# Side-chain replacements in a minibinder against an archaeal Toprim domain protein

The surface covered by the binder combines parts of two helices, a short strand and the neighbouring loops, and it mixes nonpolar side chains with charged ones. It belongs to a Toprim domain-containing protein from a Candidatus Bathyarchaeota archaeon. The binder, a helical minibinder of 93 residues, meets it mainly through its second and fifth helices.

Target sequence: MKKRRRIKSTYEALKRLPRLLGEIETLADAVIVEGSRDLEALRHLGFRGVVILFSQVGVSDADFMDATSKGHGSVVILTDFDEEGLKIDRFLSDGLERRGVKVEKGLRHEMNRIMVTLRISAIESLDNIHKK

Starting binder sequence: MKAALAELESGVKAGKSTDEIAAKAATIVFVVLFSKEDLKENVEILKKIISDPKFQKPKDGVEFLKKHLEKIKNKTKDEEIKKSAEELLKVLS

Predicted structure:
């Protein structure tokens, strides 16, 4: 019974994922991810919005947040949904909101619901959901 | 900023993975364009780095950076940022 319900919910999550990505493209000026593998996963799912990396680029946190605040009125933060990714989300949210950026937390929460259903916590793992 | 540009240049010269370099380049371009600190100088440094044959030889990474720059150009309301994005696009064949 729970196995059959989970399989049906998995199909529904896979159908909702492209719609959520389209909403993010429309409602947010940029998506922030941790690294290049997360960006590749979103690109392979067809995401065509602006994606910027928070890590692996050698810029200071202050420069990153200042540039984001000058260039974008709204962002979605798609760091991983594990302990480390949640810490990064709080750090970025606090810094960007102080700079007047709207952080679209609802869109991040919807992504979390989809990923919980798919039993993944890392954004880069989205790259593997269509290769089954 | 200058340190991030130097690290990007070193990665290009070292022949690091095209996907990693393209992703880093896209974010560094974003920060350069929107910080506007030393914009003309940093855009010239970026043009030098991304015109390197080791960056441009793998076409998939170039296409990724071009699409990223086109979206910035089309969405920005700042003419200086728009012109800088156009300059960077001209270097990417």
């Amino acid at each position: 019974m729970k196995k059959r319900r989970r399989i049906k919910s998995t199909y529904e999550a896979l159908k909702r994922l492209p719609r959520l990505l389209g909403e993010i493209e429309t409602l947010a000026d940029a998506v922030i991810v941790e690294g290049s593998r997360d960006l590749e996963a979103l690109r392979h799912l067809g995401f065509r919005g602006v994606v910027i990396l928070f890590s692996q680029v050698g810029v200071s946190d202050a420069d990153f947040m200042d540039a984001t605040s000058k260039g974008h009125g709204s962002v979605v933060i798609l760091t991983d949904f594990d302990e480390e990714g949640l810490k990064i989300d709080r750090f970025l949210s606090d810094g960007l909101e102080r700079r007047g950026v709207k952080v679209e937390k609802g869109l991040r929460h919807e992504m979390n619901r989809i990923m919980v259903t798919l039993r993944i916590s890392a954004i880069e793992s989205l790259d593997n959901i269509h290769k089954k | 900023m200058k340190a991030a540009l130097a690290e990007l240049e070193s990665g290009v010269k070292a022949g690091k993975s095209t996907d990693e370099i393209a992703a880093k380049a896209a974010t560094i371009v974003f920060v350069v364009l929107f910080s506007k600190e030393d914009l003309k100088e940093n855009v010239e440094i970026l043009k030098k780095i991304i015109s390197d044959p080791k960056f441009q030889k793998p076409k998939d990474g170039v296409e990724f950076l071009k699409k990223h720059l086109e979206k910035i150009k089309n969405k920005t309301k700042d003419e200086e940022i728009k012109k800088s994005a156009e300059e960077l696009l001209k270097v990417l064949s």

All structures and outcomes described here come from computation, and none has been measured. Each round applies one or more replacements to the best design so far, called the parent, and compares the variant with it.

## 1. L46I + F64L + K67F

Of the binder residues replaced in this round, only Phe64 has steady contacts, resting against the target's Leu39 and Arg43. Leu46 in the third helix and Lys67 in the fifth have none.

According to the prediction, L46I + F64L + K67F leaves the binder about as good at holding the target as before. The variant cannot be placed on the target with confidence, so its contacts are unknown and the result says little about any single replacement. The starting design remains the parent.

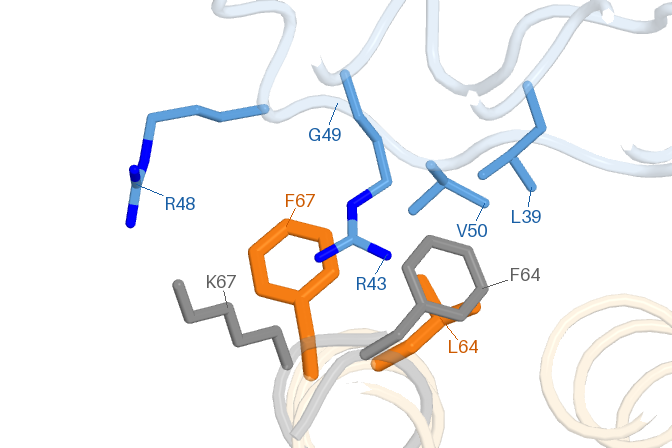
F64L and K67F near the target's Leu39, Arg43, Arg48, Gly49 and Val50, with old side chains in gray, new ones in orange and target residues in blue. The close-ups each come from a single predicted structure, whose polar contacts are dashed; the text counts only contacts that most of the models share.

## 2. K67L

The binder's Lys67, which has no lasting contact with the target, becomes leucine.

The computed verdict on K67L is that it is beneficial. Leu67 lies against the target's Arg48. Leucine can cover the nonpolar part of an arginine side chain without bringing a second positive charge near it, which may explain the gain. The replacement is carried forward.

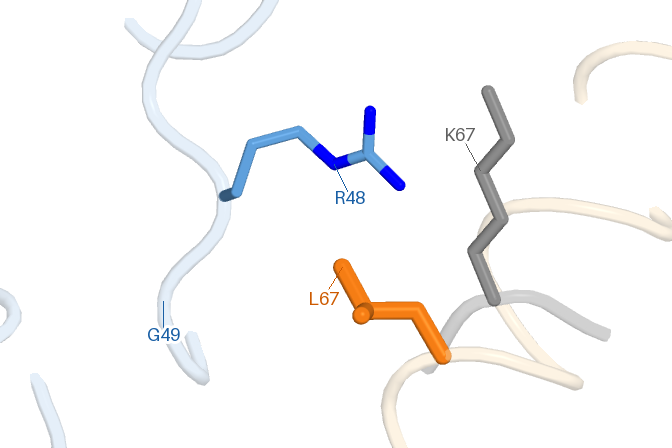
K67L beside the target's Arg48 and Gly49.

## 3. D60E

Asp60, in the binder's fifth helix, forms a backbone hydrogen bond to the target's Arg43. D60E lengthens the side chain and preserves its charge.

Following D60E, the target is expected to be bound about as well as by the parent. Glu60 only grazes Arg43, so the extra reach appears to offer nothing, and Asp60 stays.

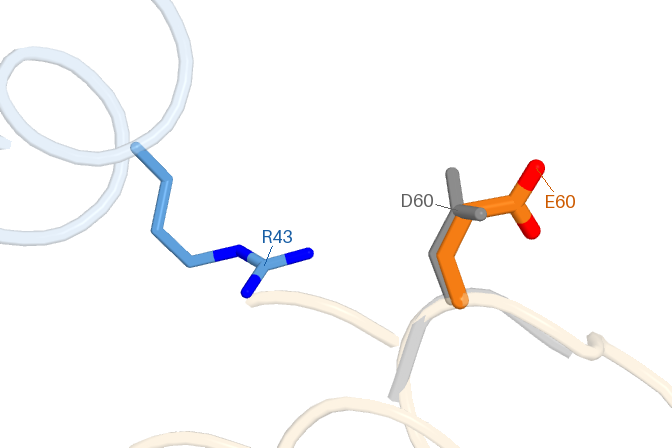
D60E and the target's Arg43.

## 4. F64D

The binder's Phe64 lies against the target's Leu39, Arg43 and Val51. F64D exchanges this large ring for a short acidic group.

With F64D present, the binder's hold is predicted to tighten. Asp64 forms a salt bridge with Arg43. The ring's packing is lost, as are the contacts of the binder's Ala23 with Leu39 and Leu67 with Arg48, and a salt bridge from the binder's Asp19 to Arg43. Pairing with the arginine's charge from position 64 is apparently worth more than all of these. The variant becomes the parent.

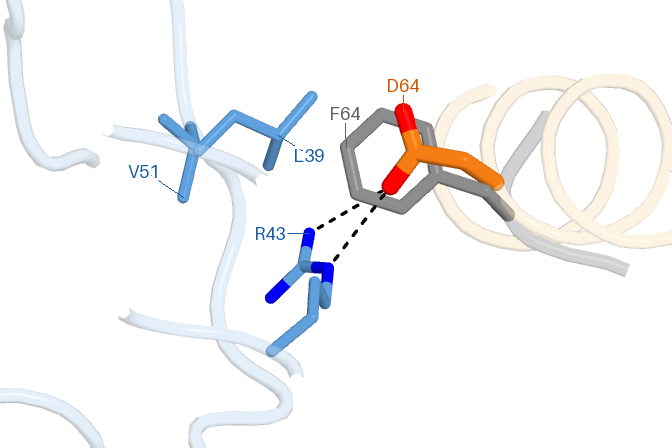
F64D with the target's Leu39, Arg43 and Val51.

## 5. E7K

Glu7, in the binder's first helix, brushes the target's Gly58. E7K reverses its charge.

The modelling marks E7K as probably a neutral change. Lys7 makes an equally faint contact with the target's Gln56. Neither residue has a charged partner on the target, which is a likely reason why the sign matters so little. The parent is unchanged.

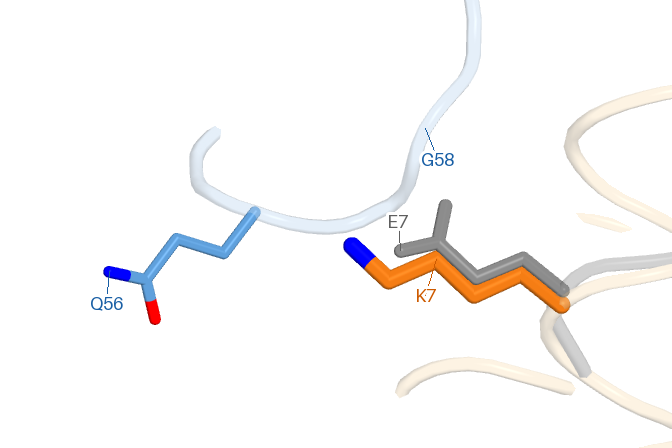
E7K near the target's Gln56 and Gly58.

## 6. F34Y

Phe34, in the binder's second helix, covers Ala67, Lys70 and Gly71 on a target helix. F34Y adds a hydroxyl group to the ring.

Following F34Y, the complex is computed to be more stable. Tyr34 covers the same residues, whose small alanine and glycine leave room for a flat ring. Elsewhere, the binder's Lys75 gains a hydrogen bond to the backbone of Gly71. The benefit may therefore be indirect, since the ring's own contacts do not explain it. Tyr34 is kept.

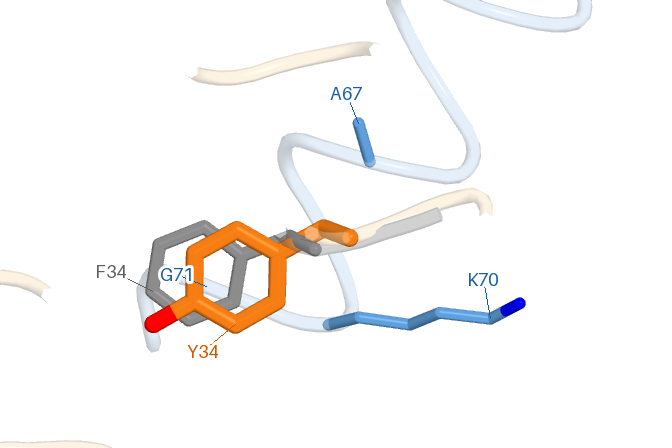
F34Y against the target's Ala67, Lys70 and Gly71.

## 7. S35T

The adjacent binder residue, Ser35, makes only glancing contact with the target's Lys70. S35T retains the hydroxyl and adds a methyl group.

According to the prediction, S35T makes the binder better at holding the target. Thr35 settles against the target's Asp63 and Ala67. The branched side chain probably fills space that serine leaves open, while staying polar enough to sit beside an aspartate. It passes into the parent.

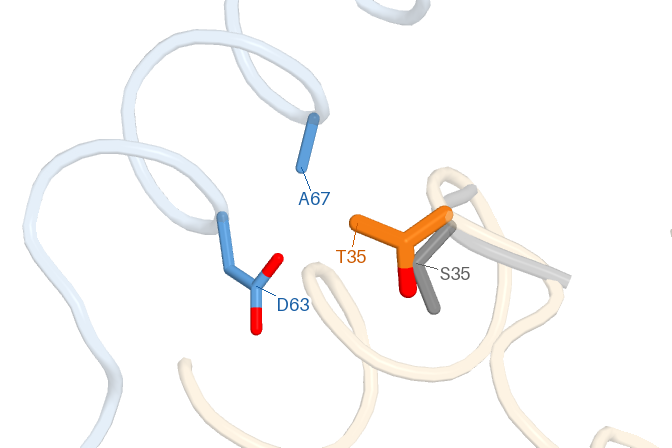
S35T with the target's Asp63 and Ala67.

## 8. D19N

Asp19, in the binder's second helix, lies close to the like charge of the target's Glu40. D19N substitutes an uncharged amide of similar size.

On evaluation, the predicted effect of D19N is inconsequential. Asn19 is in only marginal contact with Glu40. Any repulsion it relieves seems to be weak, perhaps because water screens the two acids. Asp19 is retained.

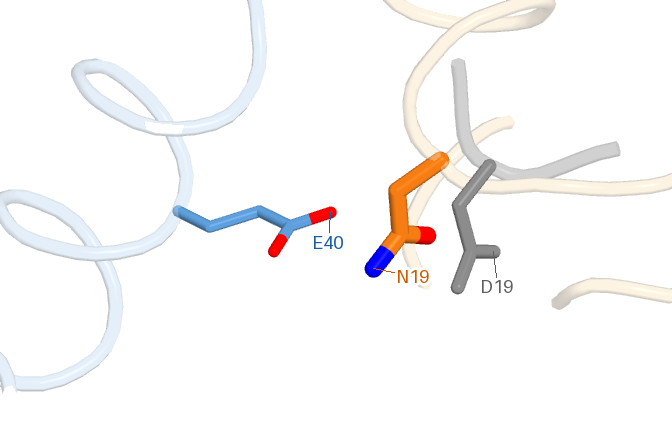
D19N and the target's Glu40.

## 9. K75L

Lys75, in the binder's fifth helix, forms a salt bridge with the target's Asp29 and a hydrogen bond to the backbone of its Gly71. K75L puts a nonpolar side chain in its place.

Following K75L, the target is expected to be bound far less well than by the parent. Leu75 finds no steady contact, and the binder's Thr35 loses its packing on the target's Ala67. Leucine has neither a charge nor a side-chain hydrogen-bond donor, so the large loss suggests that the lysine's amino group anchors this end of the interface. The replacement is discarded.

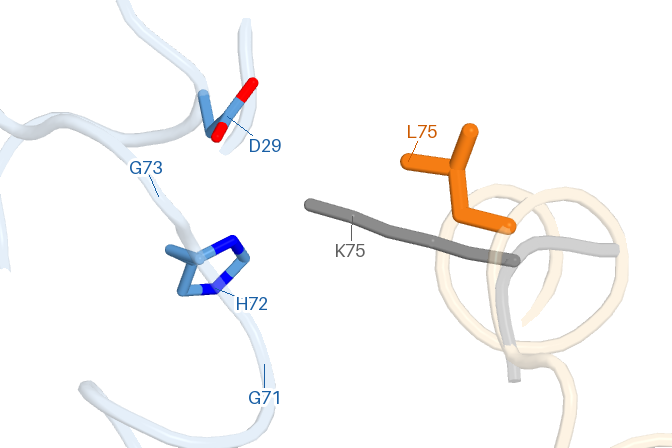
K75L near the target's Asp29, Gly71, His72 and Gly73.

## 10. S10A

Ser10, in the binder's first helix, makes no steady contact with the target. S10A removes its hydroxyl group.

With S10A present, the binder's predicted hold stays about the same. Ala10 also lies clear of the target, and alanine is readily accommodated in a helix, so there is little reason for a difference. The parent stands.

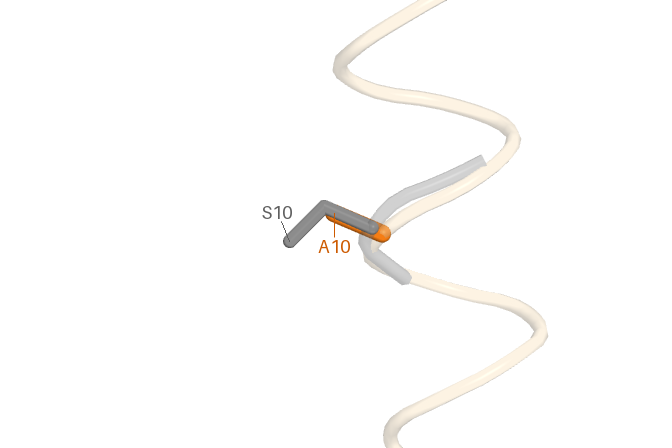
S10A, with no target residue near enough to be drawn.

## 11. I28V + E37K + L46I

The binder's Ile28 rests on the target's Val57, and its Glu37, in the loop after the second helix, lies near the like charge of the target's Asp63. Leu46 has no steady contact across the interface.

The modelling marks I28V + E37K + L46I as probably a better binder. Lys37 packs against Asp63 and forms a salt bridge with it, Val28 only skims Val57 and Val59, and Ile46 stays out of contact. The binder's Met1 shifts from Val59 to Asp63, and Thr35 loses contact with the target's Ala67. Turning a repulsion into an attraction is a plausible source of the gain, but no variant isolates E37K, so the credit belongs to the set. All three are carried forward.

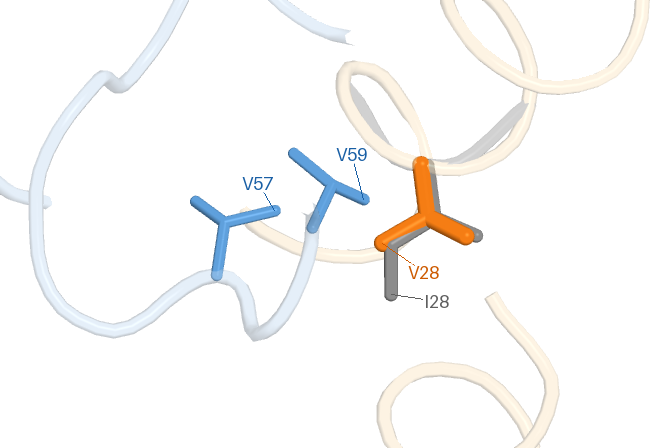
I28V beside the target's Val57 and Val59.

## 12. A4K

Ala4, in the binder's first helix, sits against Gly58 in a target loop. A4K introduces a long, charged side chain.

Following A4K, the complex is computed to be less stable. Lys4 still touches Gly58 but gains no salt bridge, and the binder's Met1 loses contact with the target's Asp63. A methyl group probably suits this close approach to the backbone, whereas lysine may disturb the start of the binder chain. Ala4 stays.

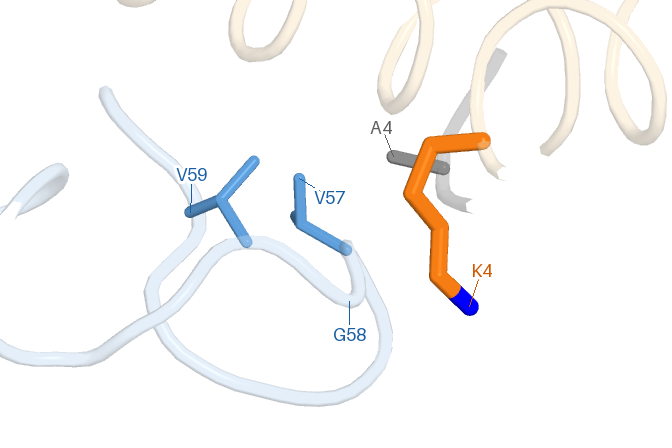
A4K at the target's Val57, Gly58 and Val59.

## 13. V31H

Val31, in the binder's second helix, packs against the target's Val59, Asp63 and Ala67. V31H brings in a larger, polar ring.

According to the prediction, V31H makes the binder much worse at holding the target. His31 touches the target's Val59 and Phe64, leaving Asp63 and Ala67. Elsewhere, the binder's Lys24 loses its hydrogen bond to the Gln56 backbone, Glu20 leaves Ser36 and Met1 leaves Asp63, while Asp19 comes against Glu40. Such scattered changes suggest that histidine fits this largely nonpolar site poorly and unseats the helix. The parent keeps Val31.

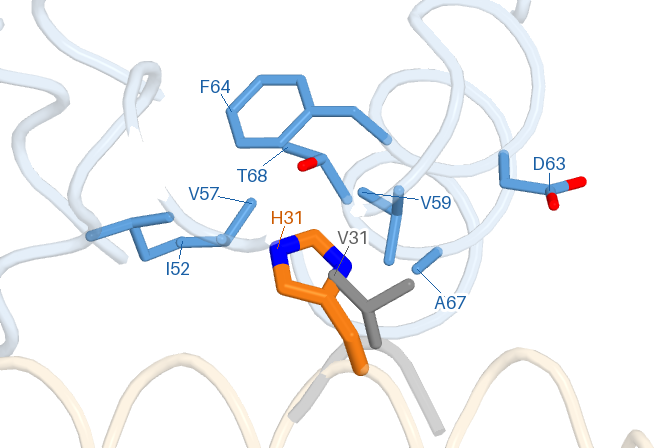
V31H among the target's Ile52, Val57, Val59, Asp63, Phe64, Ala67 and Thr68.

## 14. K71F

Lys71, in the binder's fifth helix, lies along the target's Val50. K71F replaces the flexible, charged chain with an aromatic ring.

The computed verdict on K71F is that it is detrimental. Phe71 touches more of the target, reaching Asp29 and His72 as well as Val50, but the binder's Lys75 loses a hydrogen bond to His72. The ring may crowd the polar site that Lys75 uses, and it also removes a positive charge from the vicinity of Asp29. It is not adopted.

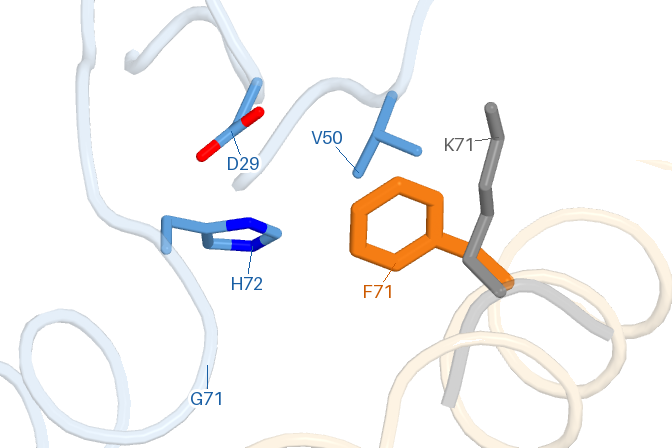
K71F with the target's Asp29, Val50, Gly71 and His72.

## 15. D64E

The binder's Asp64 forms a salt bridge with the target's Arg43. D64E extends the side chain by a methylene group.

Following D64E, the target is expected to be bound about as well as by the parent. Glu64 preserves the salt bridge and adds packing on the target's Leu39. Taken with round 4, this suggests that the negative charge matters more here than length or nonpolar contact. Asp64 remains.

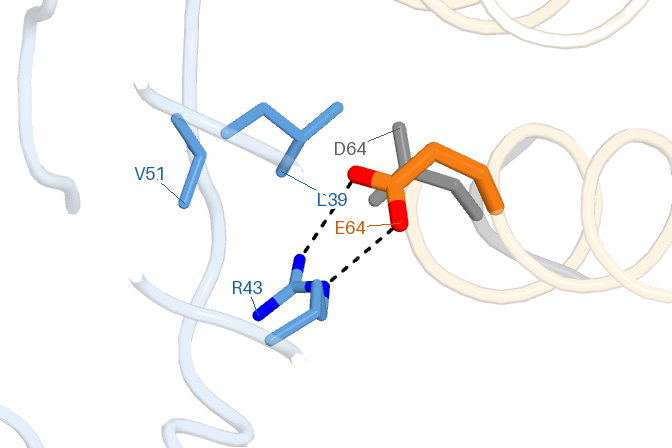
D64E with the target's Leu39, Arg43 and Val51.

## 16. A23L

Ala23, in the binder's second helix, lightly touches the target's Ser36, Leu39 and Leu53. A23L enlarges it.

With A23L present, the binder's hold is predicted to be essentially unchanged. Leu23 packs against Ser36, Leu39 and Glu40, while the binder's Glu20 loses its contact with Ser36. The gain and the loss may offset one another on this partly polar patch. The parent is retained.

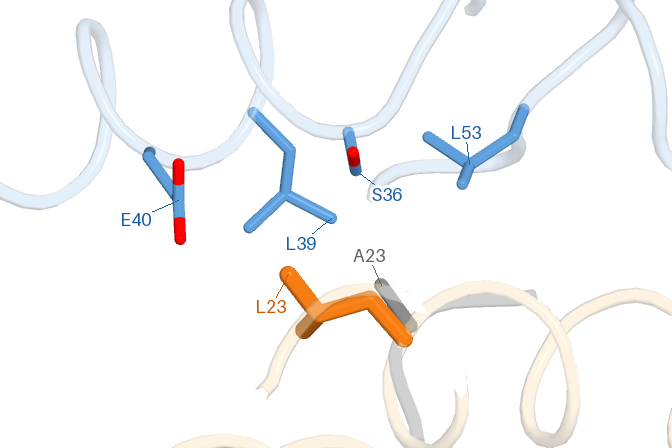
A23L against the target's Ser36, Leu39, Glu40 and Leu53.

## What the target wants from a binder

The best design is the one reached in round 11, which carries I28V + F34Y + S35T + E37K + L46I + F64D + K67L. It is predicted to bind far better than the starting design, and its interface is modelled with confidence.

Final binder sequence: MKAALAELESGVKAGKSTDEIAAKAATVVFVVLYTKKDLKENVEIIKKIISDPKFQKPKDGVEDLKLHLEKIKNKTKDEEIKKSAEELLKVLS

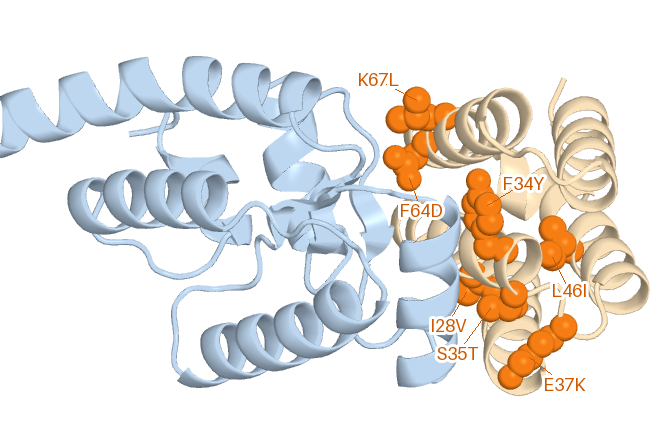
The whole final complex, with the target in pale blue, the binder in pale orange and the side chains that differ from the start as orange spheres.

Along the binder's second helix, the predictions favor close packing. Val31 provides a compact nonpolar side chain against the target's Val59 and Ala67, and Tyr34 and Thr35 do better on the target helix than phenylalanine and serine. Phe30 covers the target's Ile52, Ala67, Thr68, Gly71 and His72, while Lys24 and Thr27 form hydrogen bonds to the backbone of its Gln56 and Leu53. In the fifth helix, Leu67, His68 and Lys71 gather on the target's Val50, with His68 also bonding to the Val51 backbone. Positions 24, 27, 30 and 68 were never varied, so their preferences are untested.

Around this packing, the predictions favor complementary charges: an acid of either length at binder position 64 for the target's Arg43, and lysine at 75 for its Asp29, with hydrogen bonds to Gly71 and His72. Lysine at 37 pairs with the target's Asp63, although its benefit is seen only in combination. The replacements tried at binder positions 7, 10, 19, 23 and 60 make little predicted difference.

The changes to avoid, on these predictions, are above all a nonpolar residue in place of Lys75 and a bulky polar ring in place of Val31, followed by a long charged side chain at position 4 and an aromatic ring at 71. Added contact is not enough in itself, and the modelled gains favor side chains that suit the local shape and charge while leaving the binder's polar anchors intact.